Substitutions in a nanobody against a helix-turn-helix transcriptional regulator

The target is a helix-turn-helix transcriptional regulator from Bacilli, or possibly one domain of it.

Target sequence: MIYQRIKKLADLNEVSIYRVERDSGLSNGAISKWGRTANQTPSSESLKKVADYFGVSVDFLLDSKQKNKVMK

Starting nanobody, numbered sequentially along the chain: EVQLVESGGGLVQAGGSLRLSCVASGITLDGNISAWYRQPPGNERDWVATIFKKGTLYADSVKGRFTVSRDNAKNTLYLQMNSLEPEDTATYYCWDRKANIWGQGTLVTVSS

Modelled complex:
């Protein structure tokens, strides 16, 4: 869930997940790992870094329930 | 020199509308991530709205009332605020990822 939300944000600005990882100060592959394992939960520090990259809140990144209302 | 300058704040009654502007110089806003944040008196800075290359996002507290937009010809970011509530009282800041700075802020006071 969190990976798909982040991927959607990256697509909105036409940037790769790799670029987001680098520019957010995360290790290479950190975000991609969140998409592979259901029990891989990002730290609050990592979430803050990604939120800061995209100019959104951490709560926005976590709130997948509200975004399901705009499902295609 | 890169600058972001917010303007358009003021005193407005509840239910009213106000449009904020953020003029960028030294950097081009087109194709970049730009956002509005606000800091209520005595509180933390909160996210308000973000504009991307291909879309916009809003905090739940302002969704349906606020609209972020960008005029690339004027290199200006806007925040249209409608149906204002006293809880919207804050200093509003624009932010741009490429600029890596904040503006000075513009104060919005919403009276009941």
């Amino acid at each position: 869930m969190i990976y798909q939300r982040i991927k959607k944000l990256a697509d909105l600005n036409e940037v790769s997940i790799y670029r987001v990882e680098r520019d957010s100060g995360l290790s290479n592959g950190a975000i991609s790992k969140w998409g592979r394992t259901a029990n891989q939960t990002p730290s609050s520090e990592s979430l803050k870094k990604v939120a800061d990259y995209f100019g959104v809140s951490v709560d926005f990144l976590l709130d997948s329930k509200q975004k399901n209302k705009v499902m295609k | 020199e890169v600058q972001l300058v917010e303007s358009g704040g003021g005193l407005v009654q509840a239910g009213g509308s106000l449009r904020l502007s953020c003029v960028a110089s030294g950097i081009t806003l087109d194709g970049n991530i730009s956002a509005w944040y606000r800091q209520p008196p005595g509180n933390e800075r909160d996210w308000v709205a973000t504009i991307f290359k291909k879309g916009t996002l809003y905090a739940d507290s302002v969704k349906g009332r606020f609209t972020v937009s960008r005029d690339n010809a004027k290199n200006t970011l806007y925040l249209q605020m409608n149906s204002l509530e006293p809880e919207d009282t804050a200093t509003y800041y624009c932010w741009d990822r490429k600029a890596n700075i904040w503006g000075q802020g513009t104060l919005v006071t919403v009276s009941s």

All structures and binding outcomes here are computational predictions, and none has been measured.

Round 1 makes the substitution G55→I in the nanobody's CDR2 loop, where glycine only grazes target L12. The variant is less likely to bind, by the model, so the starting design remains the template, the best design so far. Isoleucine packs on L12, but binder K53 loses its backbone hydrogen bond to target N13, and binder I33 and F52 lose contact with target Y53 and F54, respectively. The added side chain probably displaces the loop.

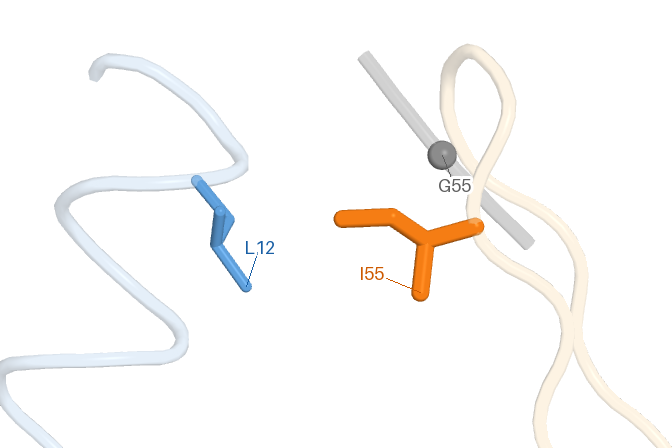
G55→I beside target L12, with the old side chain in gray, the new one in orange and target residues in blue. Here and below, any dashes link polar atoms that lie close in one sampled model; the text follows the consensus of the predictions, so the two can differ.

Round 2 tries L57→V in CDR2, where leucine rests against target F60. The calculation favors it, and V57 enters the template. Valine keeps the same contact, so the contacts alone do not explain the gain. A shorter hydrophobic side chain may simply fit better against the ring.

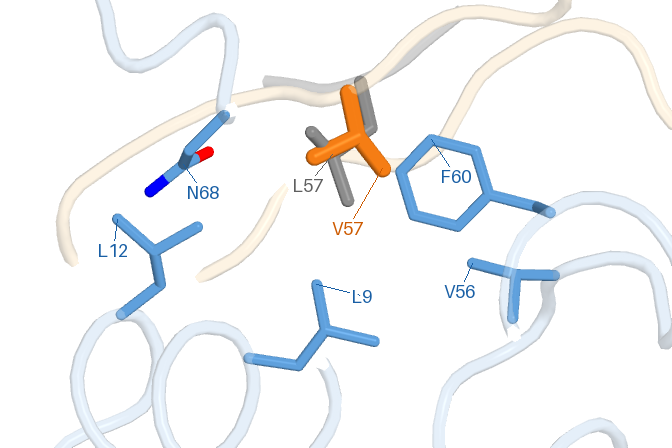
L57→V with target L9, L12, V56, F60 and N68.

Round 3 combines K53→D and K54→T in CDR2. Both lysines form salt bridges with target E14, and their backbones hydrogen-bond to target N13 and L12, respectively. The pair is expected to hurt and is dropped. Both new residues hydrogen-bond to the L12 backbone, but the salt bridges are gone and D53 puts a negative charge near E14. Repulsion in place of attraction is a plausible cause, though neither substitution is tested alone.

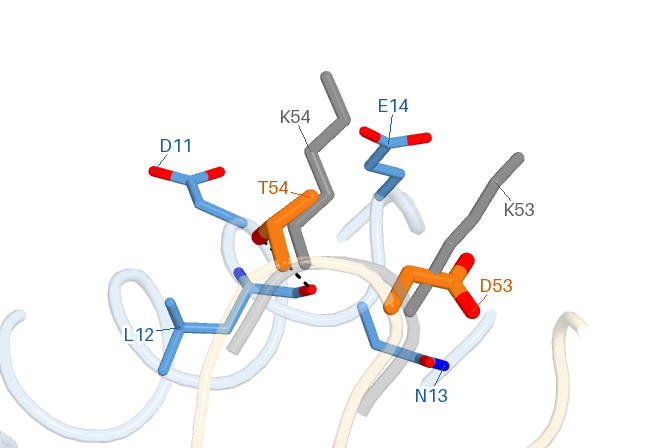
K53→D and K54→T with target D11, L12, N13 and E14.

Round 4 pairs T56→V in CDR2 with R97→Q in CDR3. The threonine brushes target K69 and V70, while the arginine packs on target Y53. By the model, this variant is more likely to bind, and both substitutions join the template. Binder V56 has no steady target contact, whereas Q97 keeps the packing and adds a hydrogen bond to the Y53 backbone. Elsewhere, binder K53 loses its salt bridge, and a like-charge approach between binder D60 and target D63 disappears. The new bond and the relieved repulsion may both help, but the credit cannot be divided between the substitutions.

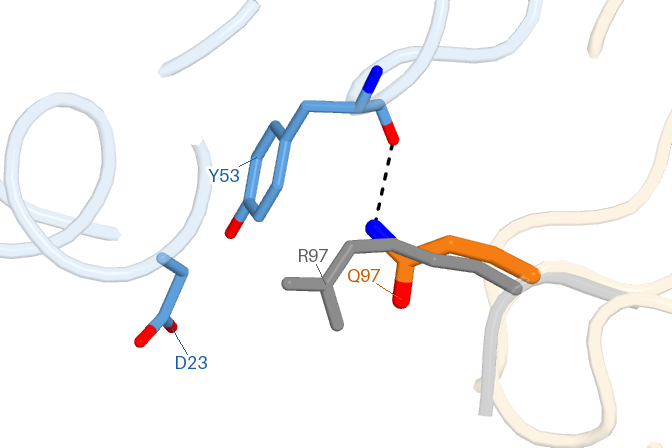
R97→Q with target D23 and Y53.

Round 5 introduces F52→S and K54→D in CDR2. The phenylalanine packs against target L9, L12, N13 and F54, and the lysine lies on L12 and E14. The calculation strongly disfavors the pair, leaving the template unchanged. The model cannot place this variant reliably, so there are no new contacts to read. Removing a broad hydrophobic contact and bringing an acid near E14 could each be responsible.

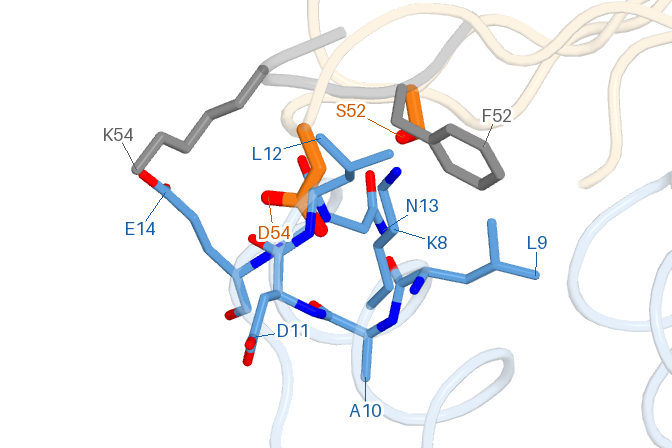
F52→S and K54→D laid onto the template's pose, with target residues K8 through E14.

Round 6 tests G55→F, again replacing the binder glycine that skims target L12. This is expected to hurt a great deal and is not kept. The ring packs on target L9 and L12, and binder K53 regains its salt bridge. However, binder F52 loses L12, K53 loses its bond to N13, and framework Y37 loses a hydrogen bond to the backbone of the target's own G55. The D60–D63 repulsion also returns. The new ring seems to gain its contacts at its neighbors' expense.

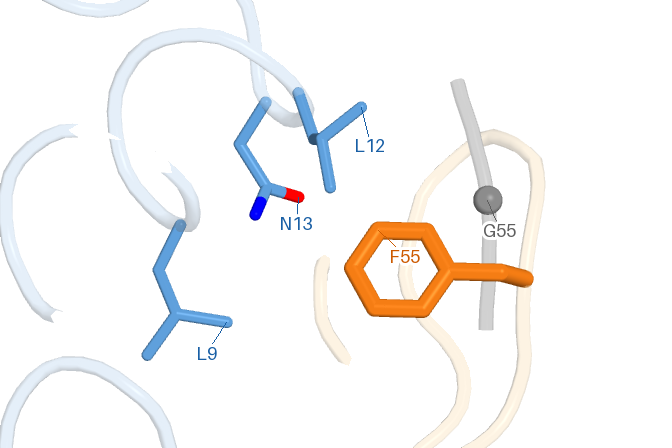
G55→F with target L9, L12 and N13.

Round 7 makes G31→R in CDR1, at a position with no consistent target contact. The predicted chance of binding stays about the same, and the template keeps glycine. Arginine only grazes target N13 and E14, forming no salt bridge. An opposite charge that is merely nearby appears to add little.

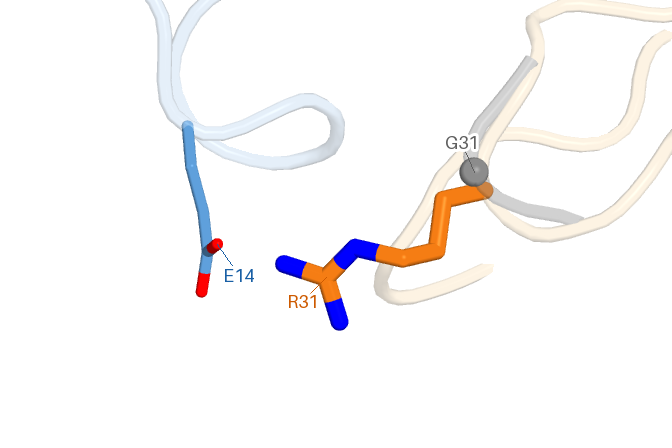
G31→R near target E14.

Round 8 combines I33→Y in CDR1 with Y58→F in CDR2. The isoleucine packs on target N13 and F54, and the tyrosine lightly touches target F60. The model finds the variant much less likely to bind, so both are discarded. F58 keeps the light contact, while Y33 packs on target N13, Y53 and F54 and hydrogen-bonds to the first two. Yet binder Y37 and Q97 lose their bonds to the target backbone. The larger residue at 33 may shift the two surfaces apart, although an effect of F58 cannot be excluded.

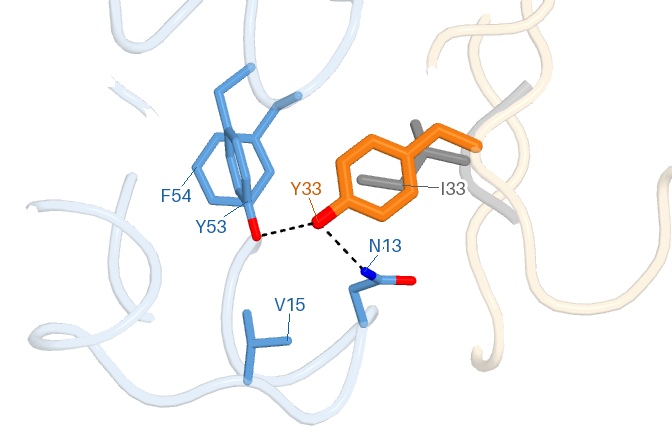
I33→Y with target N13, V15, Y53 and F54.

Round 9 brings together T50→A and F52→Y in CDR2. The threonine hydrogen-bonds to the backbone of target G55, and the phenylalanine covers target L9, L12, N13 and F54. The calculation rates the pair about level with the template, which stands. A50 loses the bond and only brushes the target, while Y52 retains all four partners and bonds to the F54 backbone. One hydrogen bond may be offsetting the other, or both changes may be nearly neutral.

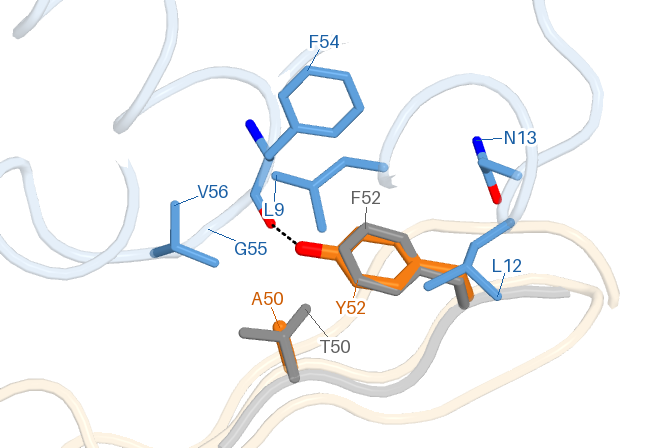
T50→A and F52→Y with target L9, L12, N13, F54, G55 and V56.

Round 10 tries F52→I with K54→R, replacing the ring that spans four target residues and the lysine lying on L12 and E14. This combination is disfavored by the calculation and set aside. I52 reaches L12 and N13 but no longer L9 or target F54. Both R54 and binder K53 form salt bridges with E14, though K53 loses its bond to N13. The extra charge pairing apparently cannot make up for the lost packing and hydrogen bond.

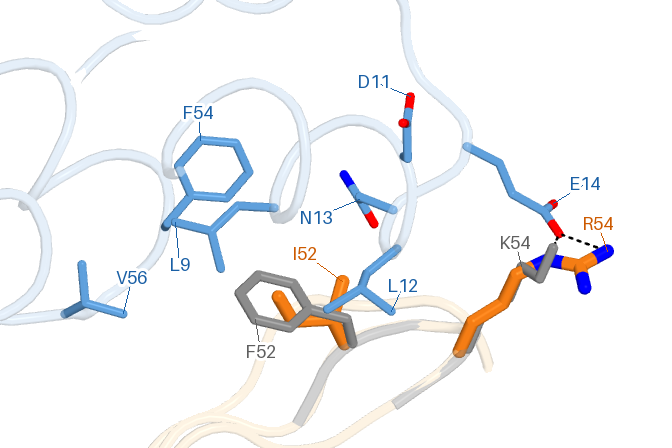
F52→I and K54→R with target L9, D11, L12, N13, E14, F54 and V56.

Round 11 tests I33→L, where the binder's isoleucine sits against target N13 and F54. It is expected neither to help nor to hurt appreciably, and I33 stays. Leucine meets the same two residues, suggesting that either branching pattern suits the site at this size.

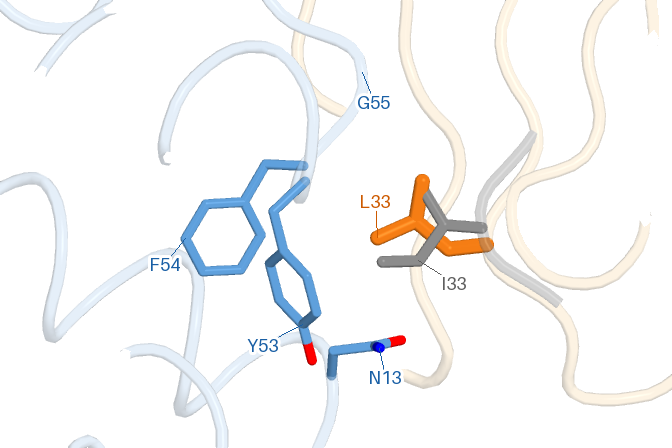
I33→L with target N13, Y53, F54 and G55.

Round 12 makes G55→Y at the binder glycine just touching target L12. Binding becomes much less likely, by the model, and the substitution is rejected. Tyrosine packs on L12, but binder F52 loses that residue and K53 loses both its packing and its bond to N13. All three replacements here break that bond. Glycine probably matters because it leaves room or allows a backbone shape that bulkier residues resist.

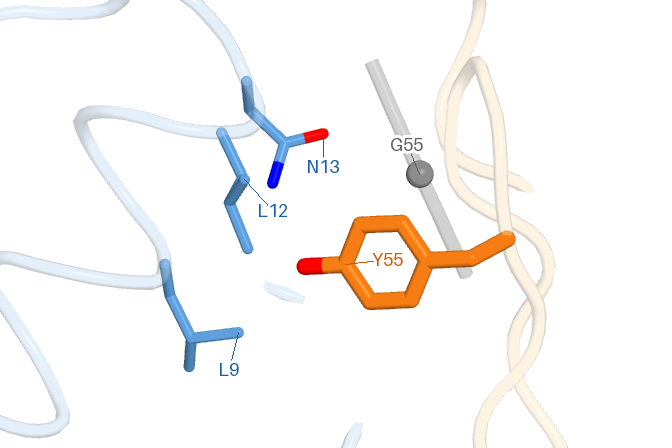
G55→Y with target L9, L12 and N13.

Round 13 tries T50→M, replacing the binder threonine that bonds to the backbone of target G55. The calculation strongly disfavors it, and the template is retained. No dependable bound arrangement emerges. Since the alanine variant in round 9 holds up without that bond, methionine's length is a likelier problem than the missing hydroxyl alone.

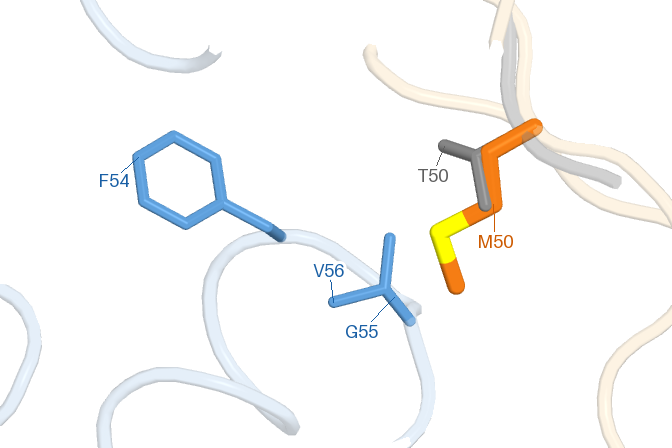
T50→M laid onto the template's pose, with target F54, G55 and V56.

Round 14 pairs T50→W with K54→A. The threonine bonds to target G55, and the lysine packs on L12 and E14 while its backbone bonds to L12. Together the substitutions are expected to hurt badly, and neither is carried forward. Again the model finds no placement it can trust. Crowding by tryptophan would fit the methionine result, but shortening the lysine may contribute.

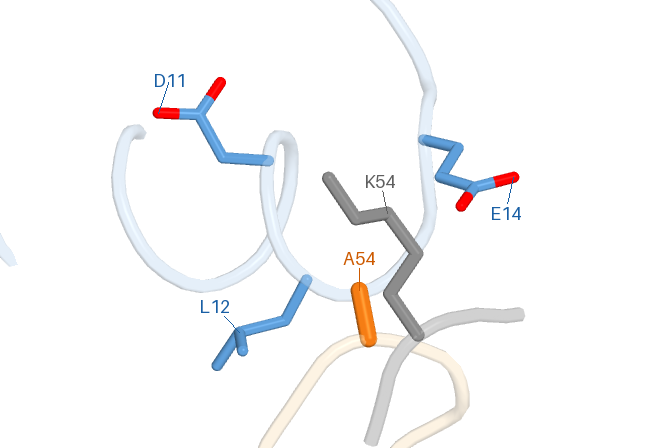
K54→A with target D11, L12 and E14.

Round 15 makes S34→L in CDR1, where serine has no steady contact with the target. The variant is more likely to bind, by the model, and becomes the template. Leucine has no steady target contact either, so the interface offers no direct explanation. This position usually points into a nanobody's core, where a hydrophobic residue might steady the loop carrying I33.

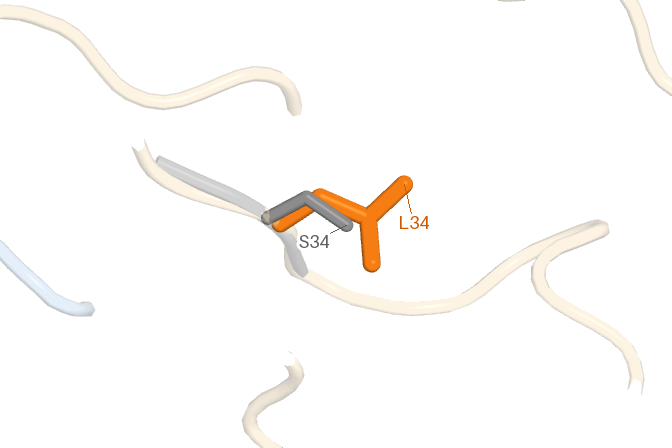
S34→L, with no target residue close enough to be drawn.

Round 16 tests T50→I at the binder's hydrogen bond to target G55. It is heavily disfavored by the calculation, so threonine stays. Isoleucine packs on target G55 and V56, and binder I33 gains contact with target Y53. However, the threonine's bond is gone, and framework W47 loses both its own bond to the G55 backbone and its packing on target S57. Even a modest increase in bulk seems to push W47 out of place.

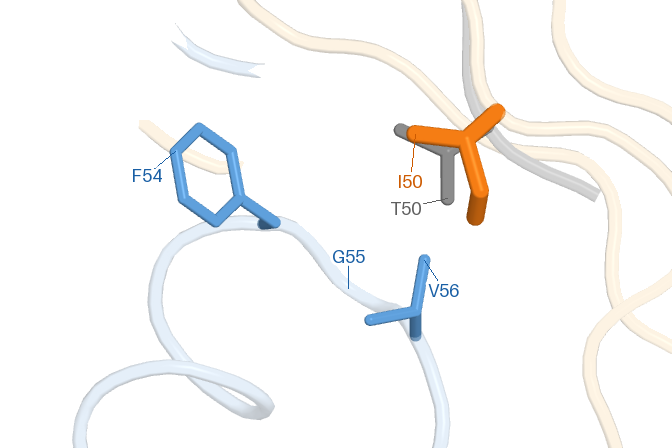
T50→I with target F54, G55 and V56.

Round 17 repeats I33→L, now alongside L34, with the isoleucine still packing on target N13 and F54. The model again sees little difference, and the template keeps I33. Leucine preserves both contacts, which supports the idea that the two isomers are interchangeable here.

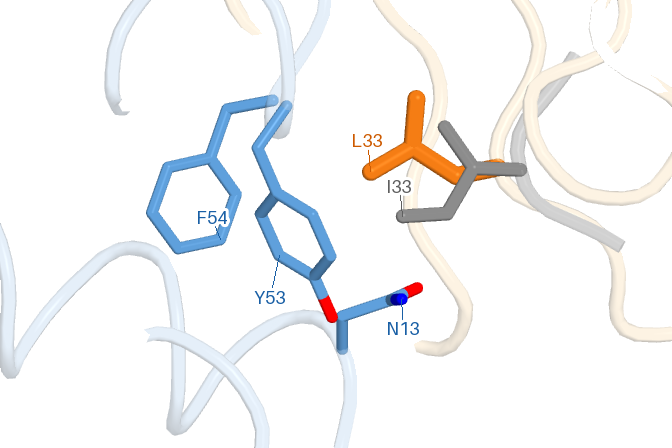
I33→L with target N13, Y53 and F54.

The best design overall is the template from round 15, carrying S34→L, T56→V, L57→V and R97→Q. By the model, it is far more likely to bind than the starting nanobody, and its interface is predicted with confidence.

Final sequence: EVQLVESGGGLVQAGGSLRLSCVASGITLDGNILAWYRQPPGNERDWVATIFKKGVVYADSVKGRFTVSRDNAKNTLYLQMNSLEPEDTATYYCWDQKANIWGQGTLVTVSS

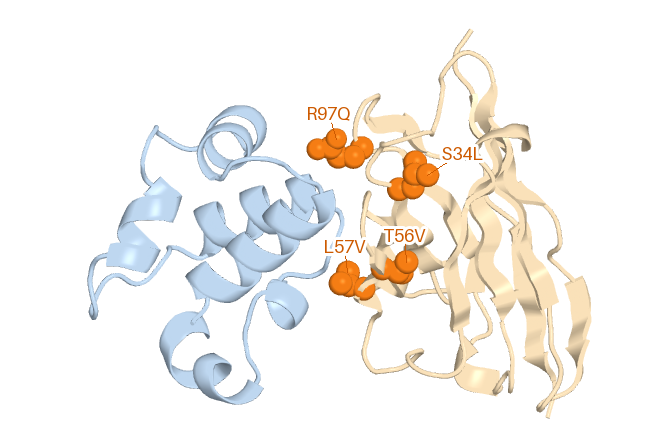
The whole final complex, with the target in pale blue, the nanobody in pale orange and the side chains that differ from the start as orange spheres.

Against this target, the predictions favor a close fit to a hydrophobic patch and the exposed backbone beside it. Binder position 52 does best with an aromatic ring spanning target L9, L12, N13 and F54. Position 33 suits isoleucine or leucine against N13 and F54, and position 57 suits a compact valine, which in the final design packs on L9 and F60.

The loop around target G55 accepts backbone hydrogen bonds from binder W47 and T50, with W95 packed against it; W47 and W95 are never varied, so their importance is inferred from contacts. Position 50 appears to need a small side chain. The favored design also has glutamine at 97 bonding to the Y53 backbone, and lysines at 53 and 54 holding the L12–N13 backbone, with K54 salt-bridged to E14. Leucine at 34 and valine at 56 are retained without steady target contacts.

The calculations argue against bulky residues at binder positions 50 and 55. Less directly, because these come from paired substitutions, they argue against acids near target E14, a smaller residue at 52 and tyrosine at 33. New contacts are not expected to help when making them breaks the existing hydrogen bonds that hold the nanobody against the target.